# Designing a nanobody against ribosomal protein bL21

How does a binder cover greasy side chains while satisfying the polar groups beside them? That is the problem posed by this site on large ribosomal subunit protein bL21 from Beijerinckia indica subsp. indica, where strands and loops mix hydrophobic, polar and charged residues.

Target sequence: MFAVIKTGGKQYSVAADDIITVMTLQGEPGDAVTFDSVLMLAGEGEPKIGAPFIAGATVSGEIVEQTRGPKVISFKKRRRQNSKRKRGHRQDLTLVKITGINA

Starting nanobody (VHH): QVQLVESGGGLVQPGGSLRLSCVDSRSIDDVILANWYRQAPGKERELVAALLPSGRTLYADSVKGRFTISRDNAKNTVYLQMRDLKPEDTAVYYCNLWYYSEPDRGPWGQGTQVTVSS

This is the structural model for those sequences.
């Protein structure tokens, strides 16, 4: 059984026990997360394809690690901010283990 | 403008083989789900095969063991290899590609006709 989910503006094809790297999520390693933007479910029987999402479908995961991607250098992209700046323009990423696909 | 073109359909006898091709003008490197659908006259469109980047596949029960979906990123092409064709496989076949960063389900082509006639 596998699913296609959308999170952080990106689409991922996943099955149970997969580890995916997504745009940062709130939480600590060990915390449960739920993805509710499910575009497709496939496995036993007829596949389901959302329009655009499948109502009531979710994908469960567990945070494995909060991490950072490669440093992104921007020579012109600096803008005035009222909040604390992200350190070094590195993308904060979250590793998530897929624990279940819930139709 | 159509960006995706299916080809390779035709008339074949039962037991025959065909290979369908699906070419997109864009790179398919970021495709997260490649799909083949078919629609027979008077019937609803059905998903025939799907391919994920991991290599995982899905086939409709009616074609399992006879059809193989594959992709060649260097040629920007997705294939559907059809073997042991049956009259029930007669339909227009459509390719549909889902991209990692796109909000849409991707483009639809005009389809390619497959006719299996004894």
């Amino acid at each position: 059984m596998f699913a296609v989910i959308k999170t952080g503006g990106k689409q991922y094809s996943v099955a149970a026990d997969d580890i995916i790297t997504v745009m940062t999520l709130q939480g600590e390693p060990g915390d449960a997360v739920t993805f509710d933007s499910v575009l497709m479910l496939a496995g036993e029987g007829e596949p389901k394809i959302g329009a655009p999402f499948i109502a009531g479908a979710t994908v469960s995961g567990e945070i494995v690690e909060q991490t950072r991607g490669p440093k992104v250098i921007s020579f012109k992209k600096r803008r005035r901010q009222n909040s604390k700046r992200k350190r070094g323009h590195r993308q904060d990423l979250t590793l998530v283990k897929i624990t279940g696909i819930n139709a | 403008q159509v960006q995706l073109v299916e080809s390779g359909g035709g008339l074949v006898q039962p037991g025959g083989s065909l290979r369908l091709s699906c070419v997109d003008s864009r790179s398919i490197d970021d495709v997260i789900l490649a799909n083949w659908y078919r629609q027979a006259p008077g019937k609803e469109r059905e998903l025939v095969a799907a391919l994920l980047p991991s290599g995982r596949t899905l086939y409709a029960d009616s074609v399992k063991g006879r059809f193989t979906i594959s992709r060649d990123n260097a040629k920007n092409t997705v294939y559907l290899q059809m073997r042991d064709l049956k009259p029930e496989d007669t339909a227009v076949y459509y390719c549909n590609l889902w991209y990692y960063s796109e909000p849409d389900r991707g483009p639809w082509g005009q389809g390619t006709q497959v006719t299996v006639s004894s």

The structures here are models, so every effect on binding is a prediction rather than a measurement. Numbering runs sequentially along each chain, not by an antibody scheme. All mutations are in the nanobody, and each variant is built from and compared with the working design, the best one so far.

## P53Y, R56Y and E102Q

Problem: In CDR2, Pro53 grazes target Ser13 and Arg56 grazes target Ala15. In CDR3, Glu102 makes a backbone hydrogen bond to target Gln11. What follows from two tyrosines and a glutamine?

Solution: The variant is expected to reduce affinity, and the starting design stays. No reliable binding arrangement emerges. The rings may crowd the interface edge, but the three effects cannot be separated.

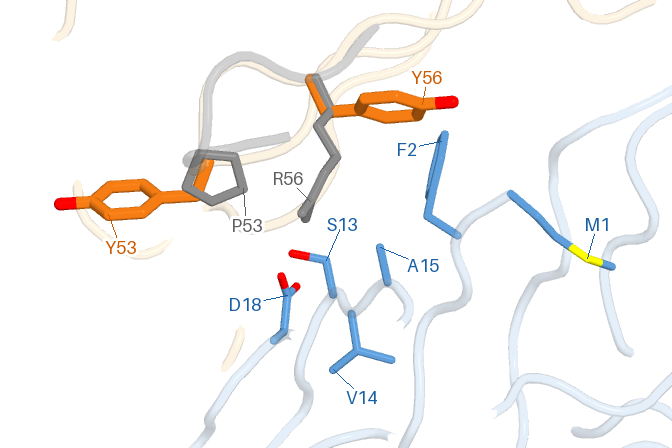
R56Y and P53Y superposed on the earlier pose near target Ser13 and Ala15, with old side chains gray, new ones orange and target residues blue. In every panel, a dashed line is a polar contact in that particular model; the text goes by what most predictions agree on, which may be fewer bonds.

## I32F and Y100T

Problem: Ile32 in CDR1 touches target Val4 and Gln11. Tyr100 in CDR3 lies against target Lys10 and Tyr12 and pairs its backbone with that of Gln11. What if the first grows and the second shrinks?

Solution: The calculation disfavors the pair, and the model cannot place the binder with confidence. Phenylalanine may be too bulky, or threonine too short to cover its neighbors.

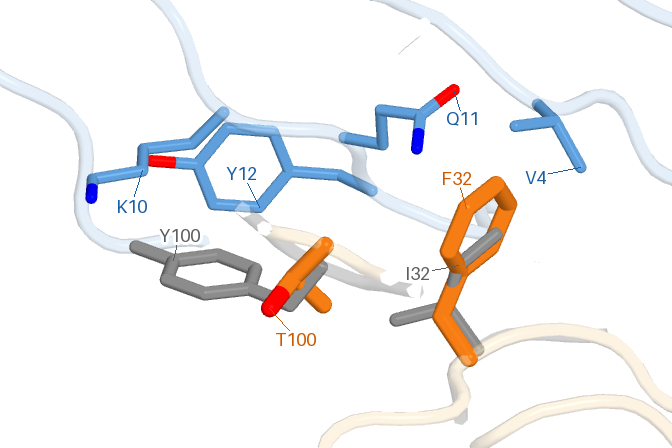
Y100T and I32F overlaid on the earlier pose beside target Val4, Lys10, Gln11 and Tyr12.

## L52I

Problem: Leu52 in CDR2 rests against target Phe2 and Ser13. Does moving a single methyl branch matter?

Solution: This mutation is expected to enhance affinity greatly and enters the working design. Ile52 keeps both partners, but the pose shifts: binder Leu33 reaches target Val4, Leu58 reaches target Ala42, and Pro103 gains a backbone hydrogen bond to target Lys6. Branching nearer the backbone probably seats the nanobody more snugly.

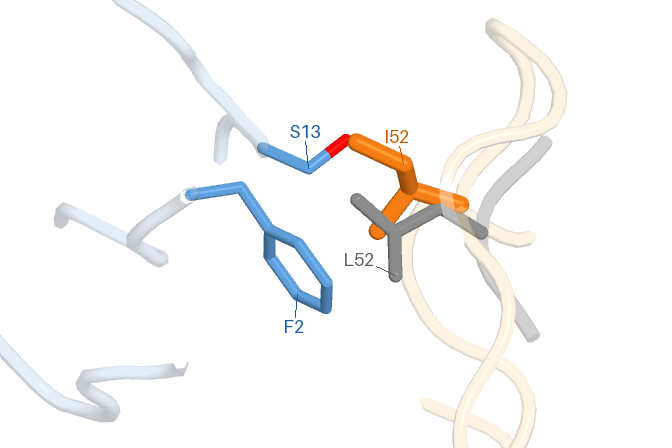
L52I beside target Phe2 and Ser13.

## I32V, W98Y and G106A

Problem: Ile32 touches target Val4 and Gln11, with a backbone hydrogen bond to Ser13. In CDR3, Trp98 covers target Val4, Leu39 and Met40, while Gly106 has no lasting contact. What happens when two side chains shrink and glycine gains a methyl?

Solution: The variant underperforms badly in silico. The nanobody adopts another pose, with Val32 against target Thr21 and Leu93, Tyr98 against target Ile20 and Thr21, and Ala106 still unengaged. Losing tryptophan's broad ring may release a hydrophobic anchor, though that change is not isolated.

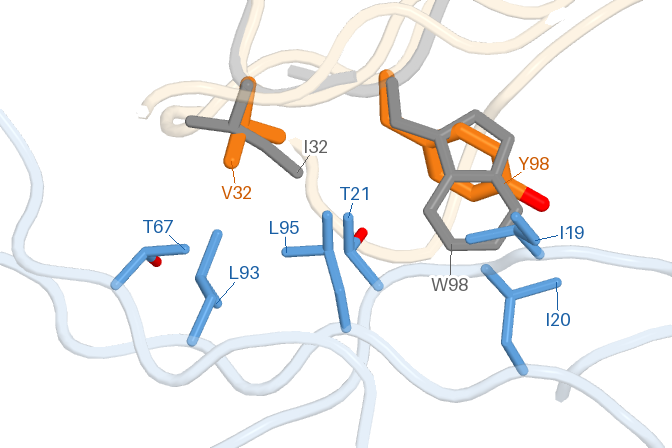
I32V and W98Y, with the old binder laid onto the new pose near target Ile20, Thr21 and Leu93.

## L58S and G106A

Problem: Leu58 in CDR2 contacts target Phe2, Ala42 and Pro47, and Gly106 has no steady partner. How do serine and alanine fare?

Solution: The pair is predicted to be beneficial, and both mutations are carried forward. Ser58 retains all three partners, and Ala106 finds none. Binder Leu47 and Trp98 gain target Ile49, and Asp61 meets target Glu46. Meanwhile binder Leu33 leaves target Phe2, and Pro103 and Arg105 lose hydrogen bonds to target Lys6 and Pro52, respectively. The smaller serine may let the framework approach the target loop, although alanine could contribute indirectly.

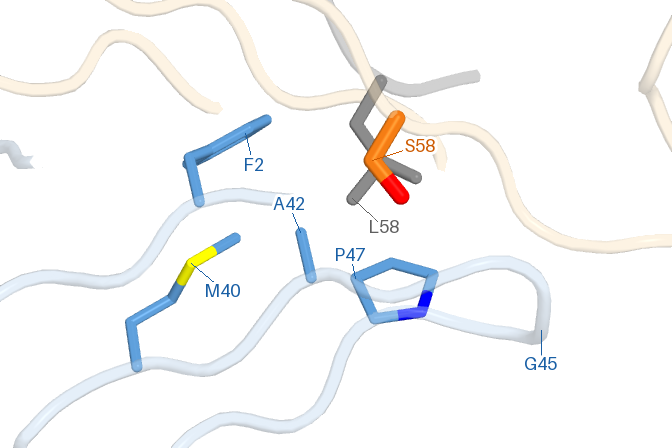
L58S among target Phe2, Ala42 and Pro47.

## I32V, Y100K and P103L

Problem: Ile32 touches target Val4 and Gln11, Tyr100 lies along target Lys10 and Tyr12, and Pro103 meets target Lys6 and Gln11. What do valine, lysine and leucine do here?

Solution: The calculation favors this variant, which becomes the working design. Val32 gives up Val4 but keeps Gln11 and its backbone bond to Ser13. Lys100 preserves tyrosine's contacts and backbone pairing, plausibly because its long carbon chain replaces the ring. Leu103 adds target Gly9 and Lys10, and binder Trp98 gains Gln11. Wider coverage may explain the gain, but no single mutation can claim it.

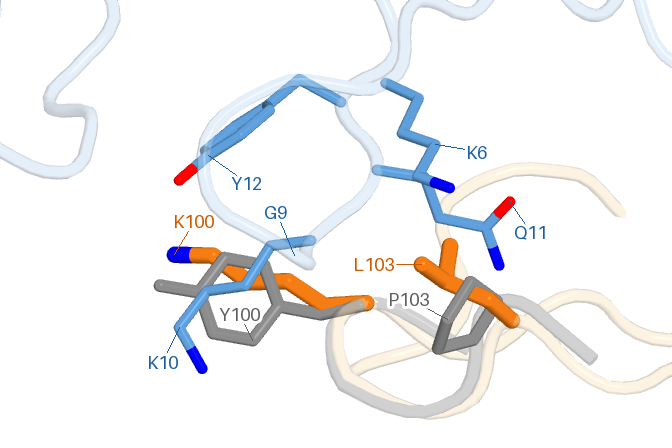
Y100K and P103L along target Lys6, Gly9, Lys10, Gln11 and Tyr12.

## V32L, S58L and W98E

Problem: Val32 meets target Gln11 and Ser13, and Ser58 meets target Phe2 and Pro47. Trp98 spans target Val4, Gln11, Leu39, Met40 and Ile49. How does the site respond to two leucines and a glutamate?

Solution: The combination is predicted to be strongly deleterious, leaving no dependable pose. Burying a charge among hydrophobic side chains is costly, so Glu98 is a likely contributor.

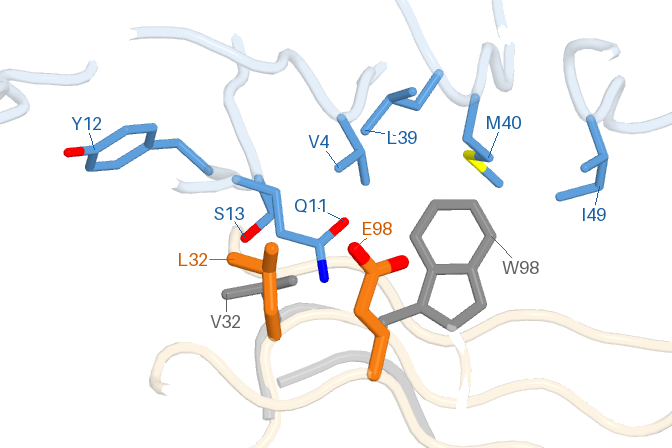
W98E and V32L superposed on the earlier pose near target Val4, Gln11, Leu39, Met40 and Ile49.

## S58L and L103P

Problem: Ser58 adjoins target Phe2 and Pro47, while Leu103 covers target Lys6, Gly9, Lys10 and Gln11. What if both return to their starting identities?

Solution: The reversal is expected to reduce affinity sharply, and the binder's placement becomes uncertain. Both residues were accommodated earlier, so their effects probably depend on the mutations acquired since.

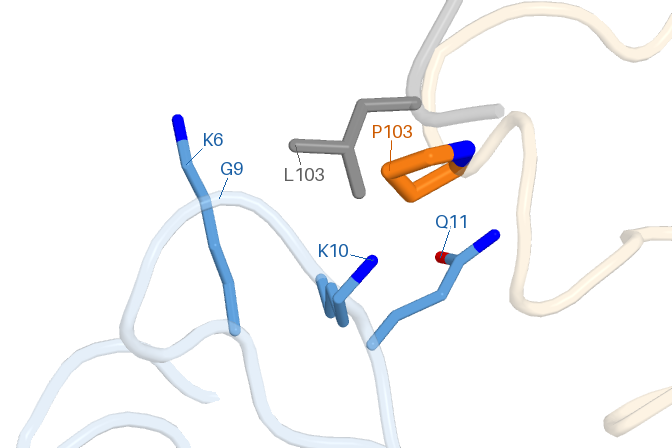
L103P overlaid on the earlier pose beside target Lys6, Gly9, Lys10 and Gln11.

## R56Y and Y59N

Problem: Arg56 now lies against target Phe2 and Ala15, and Tyr59 in CDR2 only brushes target Glu46 and Pro47. What comes of adding a ring at one position and removing it at the other?

Solution: The calculation strongly disfavors the variant and settles on no convincing complex. Tyrosine may fit less readily than flexible arginine, or Tyr59 may help support the binder's own structure.

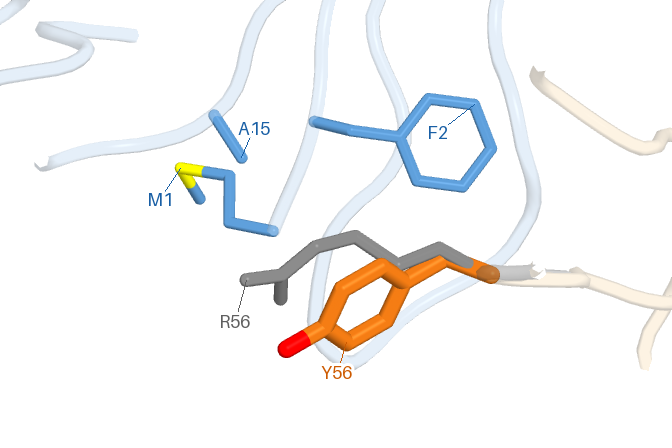
R56Y superposed on the earlier pose near target Met1, Phe2 and Ala15.

## I52L and R105N

Problem: Ile52 touches target Phe2 and Ser13, and Arg105 in CDR3 hydrogen-bonds to target Gln11. How do leucine and asparagine compare?

Solution: A large loss of affinity is predicted. Leu52 keeps both partners, but Asn105, probably too short, has no stable contact. Binder Val32 loses its bond to target Ser13, Arg56 loses target Ala15, and Trp98 loses Gln11. This fits the earlier preference for isoleucine, though either mutation could loosen the interface.

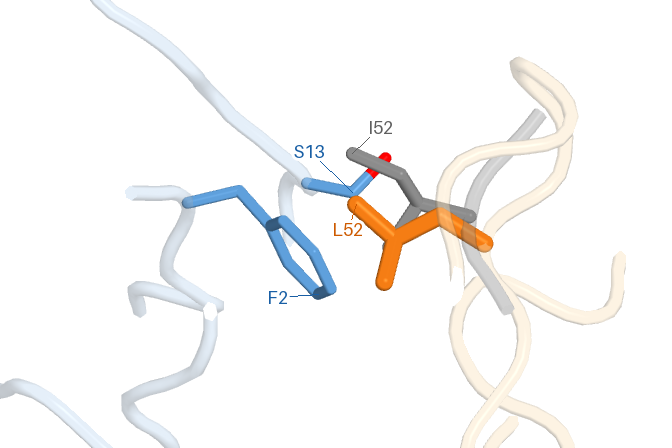
I52L next to target Phe2 and Ser13.

## L33I, R56N and L103P

Problem: Leu33 in CDR1 contacts target Val4 and Met40, Arg56 contacts target Phe2 and Ala15, and Leu103 covers target Lys6 and Gly9 through Gln11. What do isoleucine, asparagine and proline bring?

Solution: In silico, the variant underperforms by a wide margin. Ile33 adds Phe2, but Asn56 loses Ala15, Pro103 disengages, and binder Glu102 loses its backbone bond to Gln11. Rigid proline may reshape CDR3, with losses that outweigh the added contact.

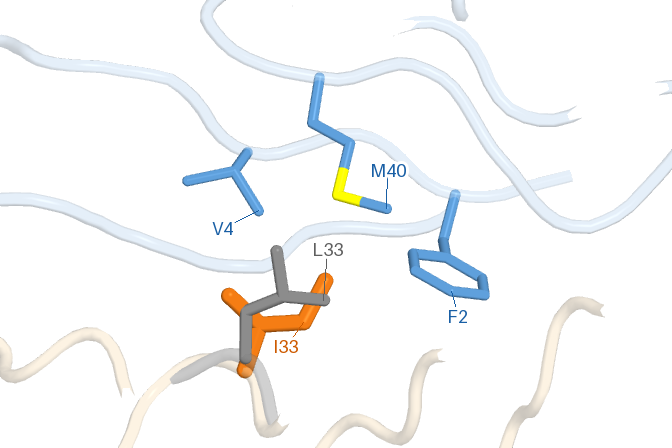
L33I beside target Phe2, Val4 and Met40.

## I52Y

Problem: Ile52 sits against target Phe2 and Ser13. What would an aromatic ring with a hydroxyl do there?

Solution: On its own, the mutation is predicted to be highly deleterious, and no trustworthy pose remains. Tyrosine could in principle stack with Phe2, but its bulk or its polar tip apparently does not suit this space.

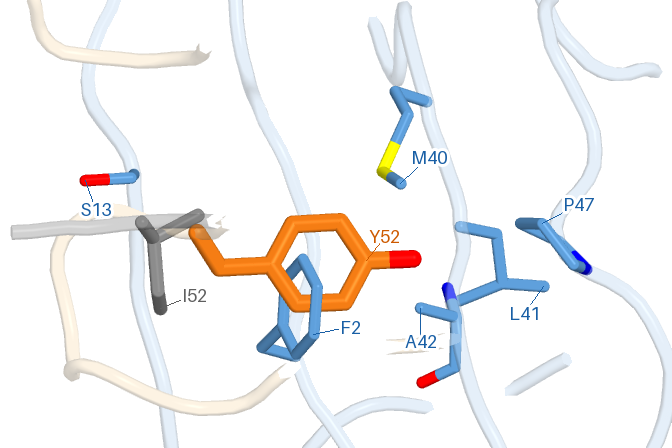
I52Y overlaid on the earlier pose near target Phe2, Ser13 and Met40.

## V32K, R56I and K100N

Problem: Val32 contacts target Gln11 and Ser13, Arg56 contacts target Phe2 and Ala15, and Lys100 runs along target Lys10 and Tyr12. What is the effect of lysine, isoleucine and asparagine, respectively?

Solution: Affinity is expected to fall steeply, with no well-defined complex. Lys32 may bring charge into a tight space, while the other two mutations shorten side chains that lay along the target. Their shares are unknown.

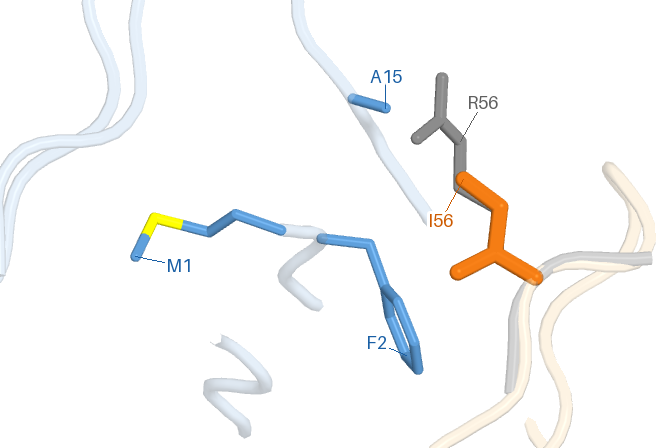
R56I superposed on the earlier pose beside target Phe2 and Ala15.

## S58L, Y59I and R105A

Problem: Ser58 touches target Phe2 and Pro47, Tyr59 skims target Glu46 and Pro47, and Arg105 bonds to target Gln11. What if all three become aliphatic?

Solution: This set is heavily disfavored by the calculation, which yields no credible pose. Alanine cannot make arginine's side-chain hydrogen bond, and leucine may crowd the target loop.

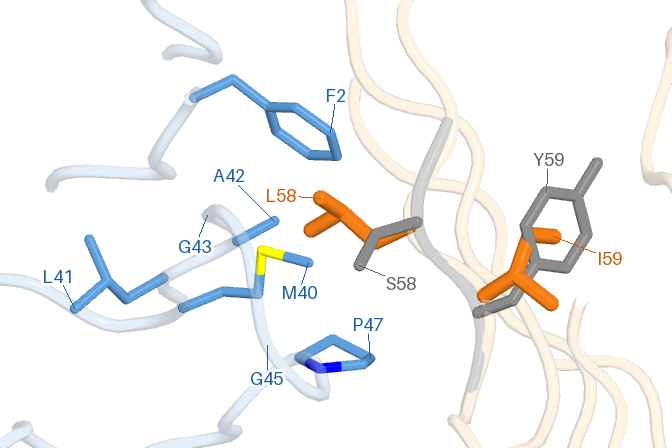
S58L and Y59I overlaid on the earlier pose near target Phe2, Ala42 and Pro47.

## R105L

Problem: Arg105 hydrogen-bonds to target Gln11. How does a hydrophobic side chain perform in its place?

Solution: Leucine is expected to reduce affinity. It makes no persistent contact, and binder Trp98 and Leu103 also lose touch with Gln11. Arginine's long reach and polar tip therefore seem to help organize CDR3 around that residue.

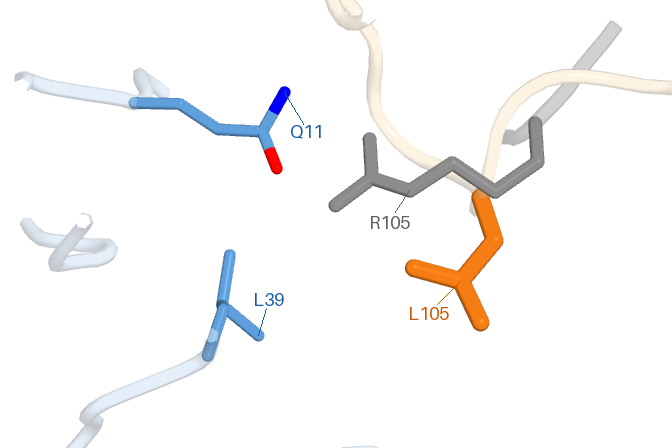
R105L near target Gln11 and Leu39.

## S58I and Y99Q

Problem: Ser58 lies by target Phe2 and Pro47, and Tyr99 in CDR3 makes a backbone hydrogen bond to target Gln11. What follows from isoleucine and glutamine?

Solution: The pair is predicted to be severely deleterious, and the binding arrangement is unresolved. Isoleucine may be too large here. Glutamine could still make the backbone bond, so any cost at position 99 is probably indirect.

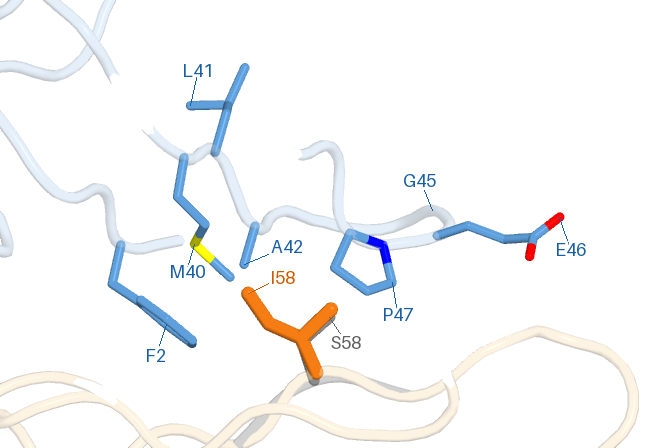
S58I superposed on the earlier pose among target Phe2, Ala42 and Pro47.

## I52F

Problem: Ile52 contacts target Phe2 and Ser13. How does a ring without a hydroxyl fare?

Solution: Phenylalanine greatly underperforms in silico, again without a reliable pose. Since both aromatic residues fare poorly, size and shape are a likelier cause than polarity.

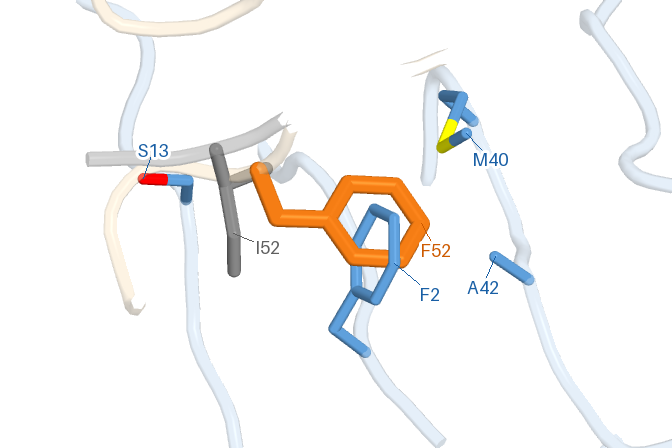
I52F overlaid on the earlier pose near target Phe2, Ser13 and Met40.

## Y99M and E102F

Problem: Tyr99 and Glu102 each make a backbone hydrogen bond to target Gln11. What happens with methionine and phenylalanine?

Solution: The calculation strongly disfavors them and cannot position the nanobody securely. The contacts do not explain why, though the original side chains may help shape CDR3.

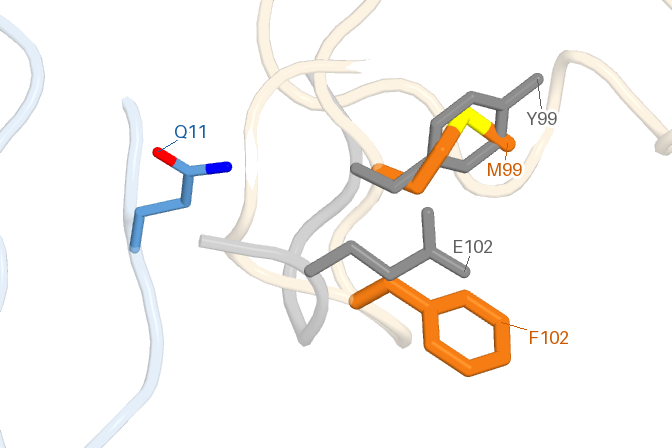
Y99M and E102F superposed on the earlier pose beside target Gln11.

## What this target wants from a binder

The best design carries I32V, L52I, L58S, Y100K, P103L and G106A. It far outperforms the start in silico, and its interface is modeled with confidence.

Final nanobody: QVQLVESGGGLVQPGGSLRLSCVDSRSIDDVVLANWYRQAPGKERELVAALIPSGRTSYADSVKGRFTISRDNAKNTVYLQMRDLKPEDTAVYYCNLWYKSELDRAPWGQGTQVTVSS

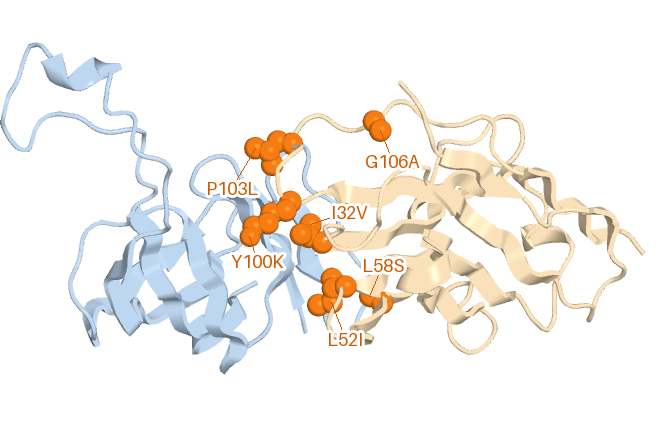
The final complex, with the target pale blue, the binder pale orange and side chains that differ from the start as orange spheres.

The predictions favor hydrophobic cover of the right shape. The clearest case is binder Ile52 against target Phe2 and Ser13, preferred over leucine and both aromatic residues tested. Binder Trp98 and Leu33 cover target Val4 and Met40, while framework Leu47 meets target Pro47 and Ile49. Nearby, compact Val32, small Ser58 and long Arg56 are favored, although these positions were only changed alongside others.

The polar center is target Gln11, held by backbone hydrogen bonds from binder residues 99, 100 and 102 and by the long, polar Arg105. Around it, the models favor extended side chains at Lys100 and Leu103, with Ser101 bonding to target Lys10. Binder Asp61 remains close to the like-charged target Glu46, a possible liability that is untested.

The predictions argue most directly against rings at position 52 and leucine at 105. More tentatively, they discourage replacing Trp98 or Tyr99, enlarging Ser58 and restoring proline at 103.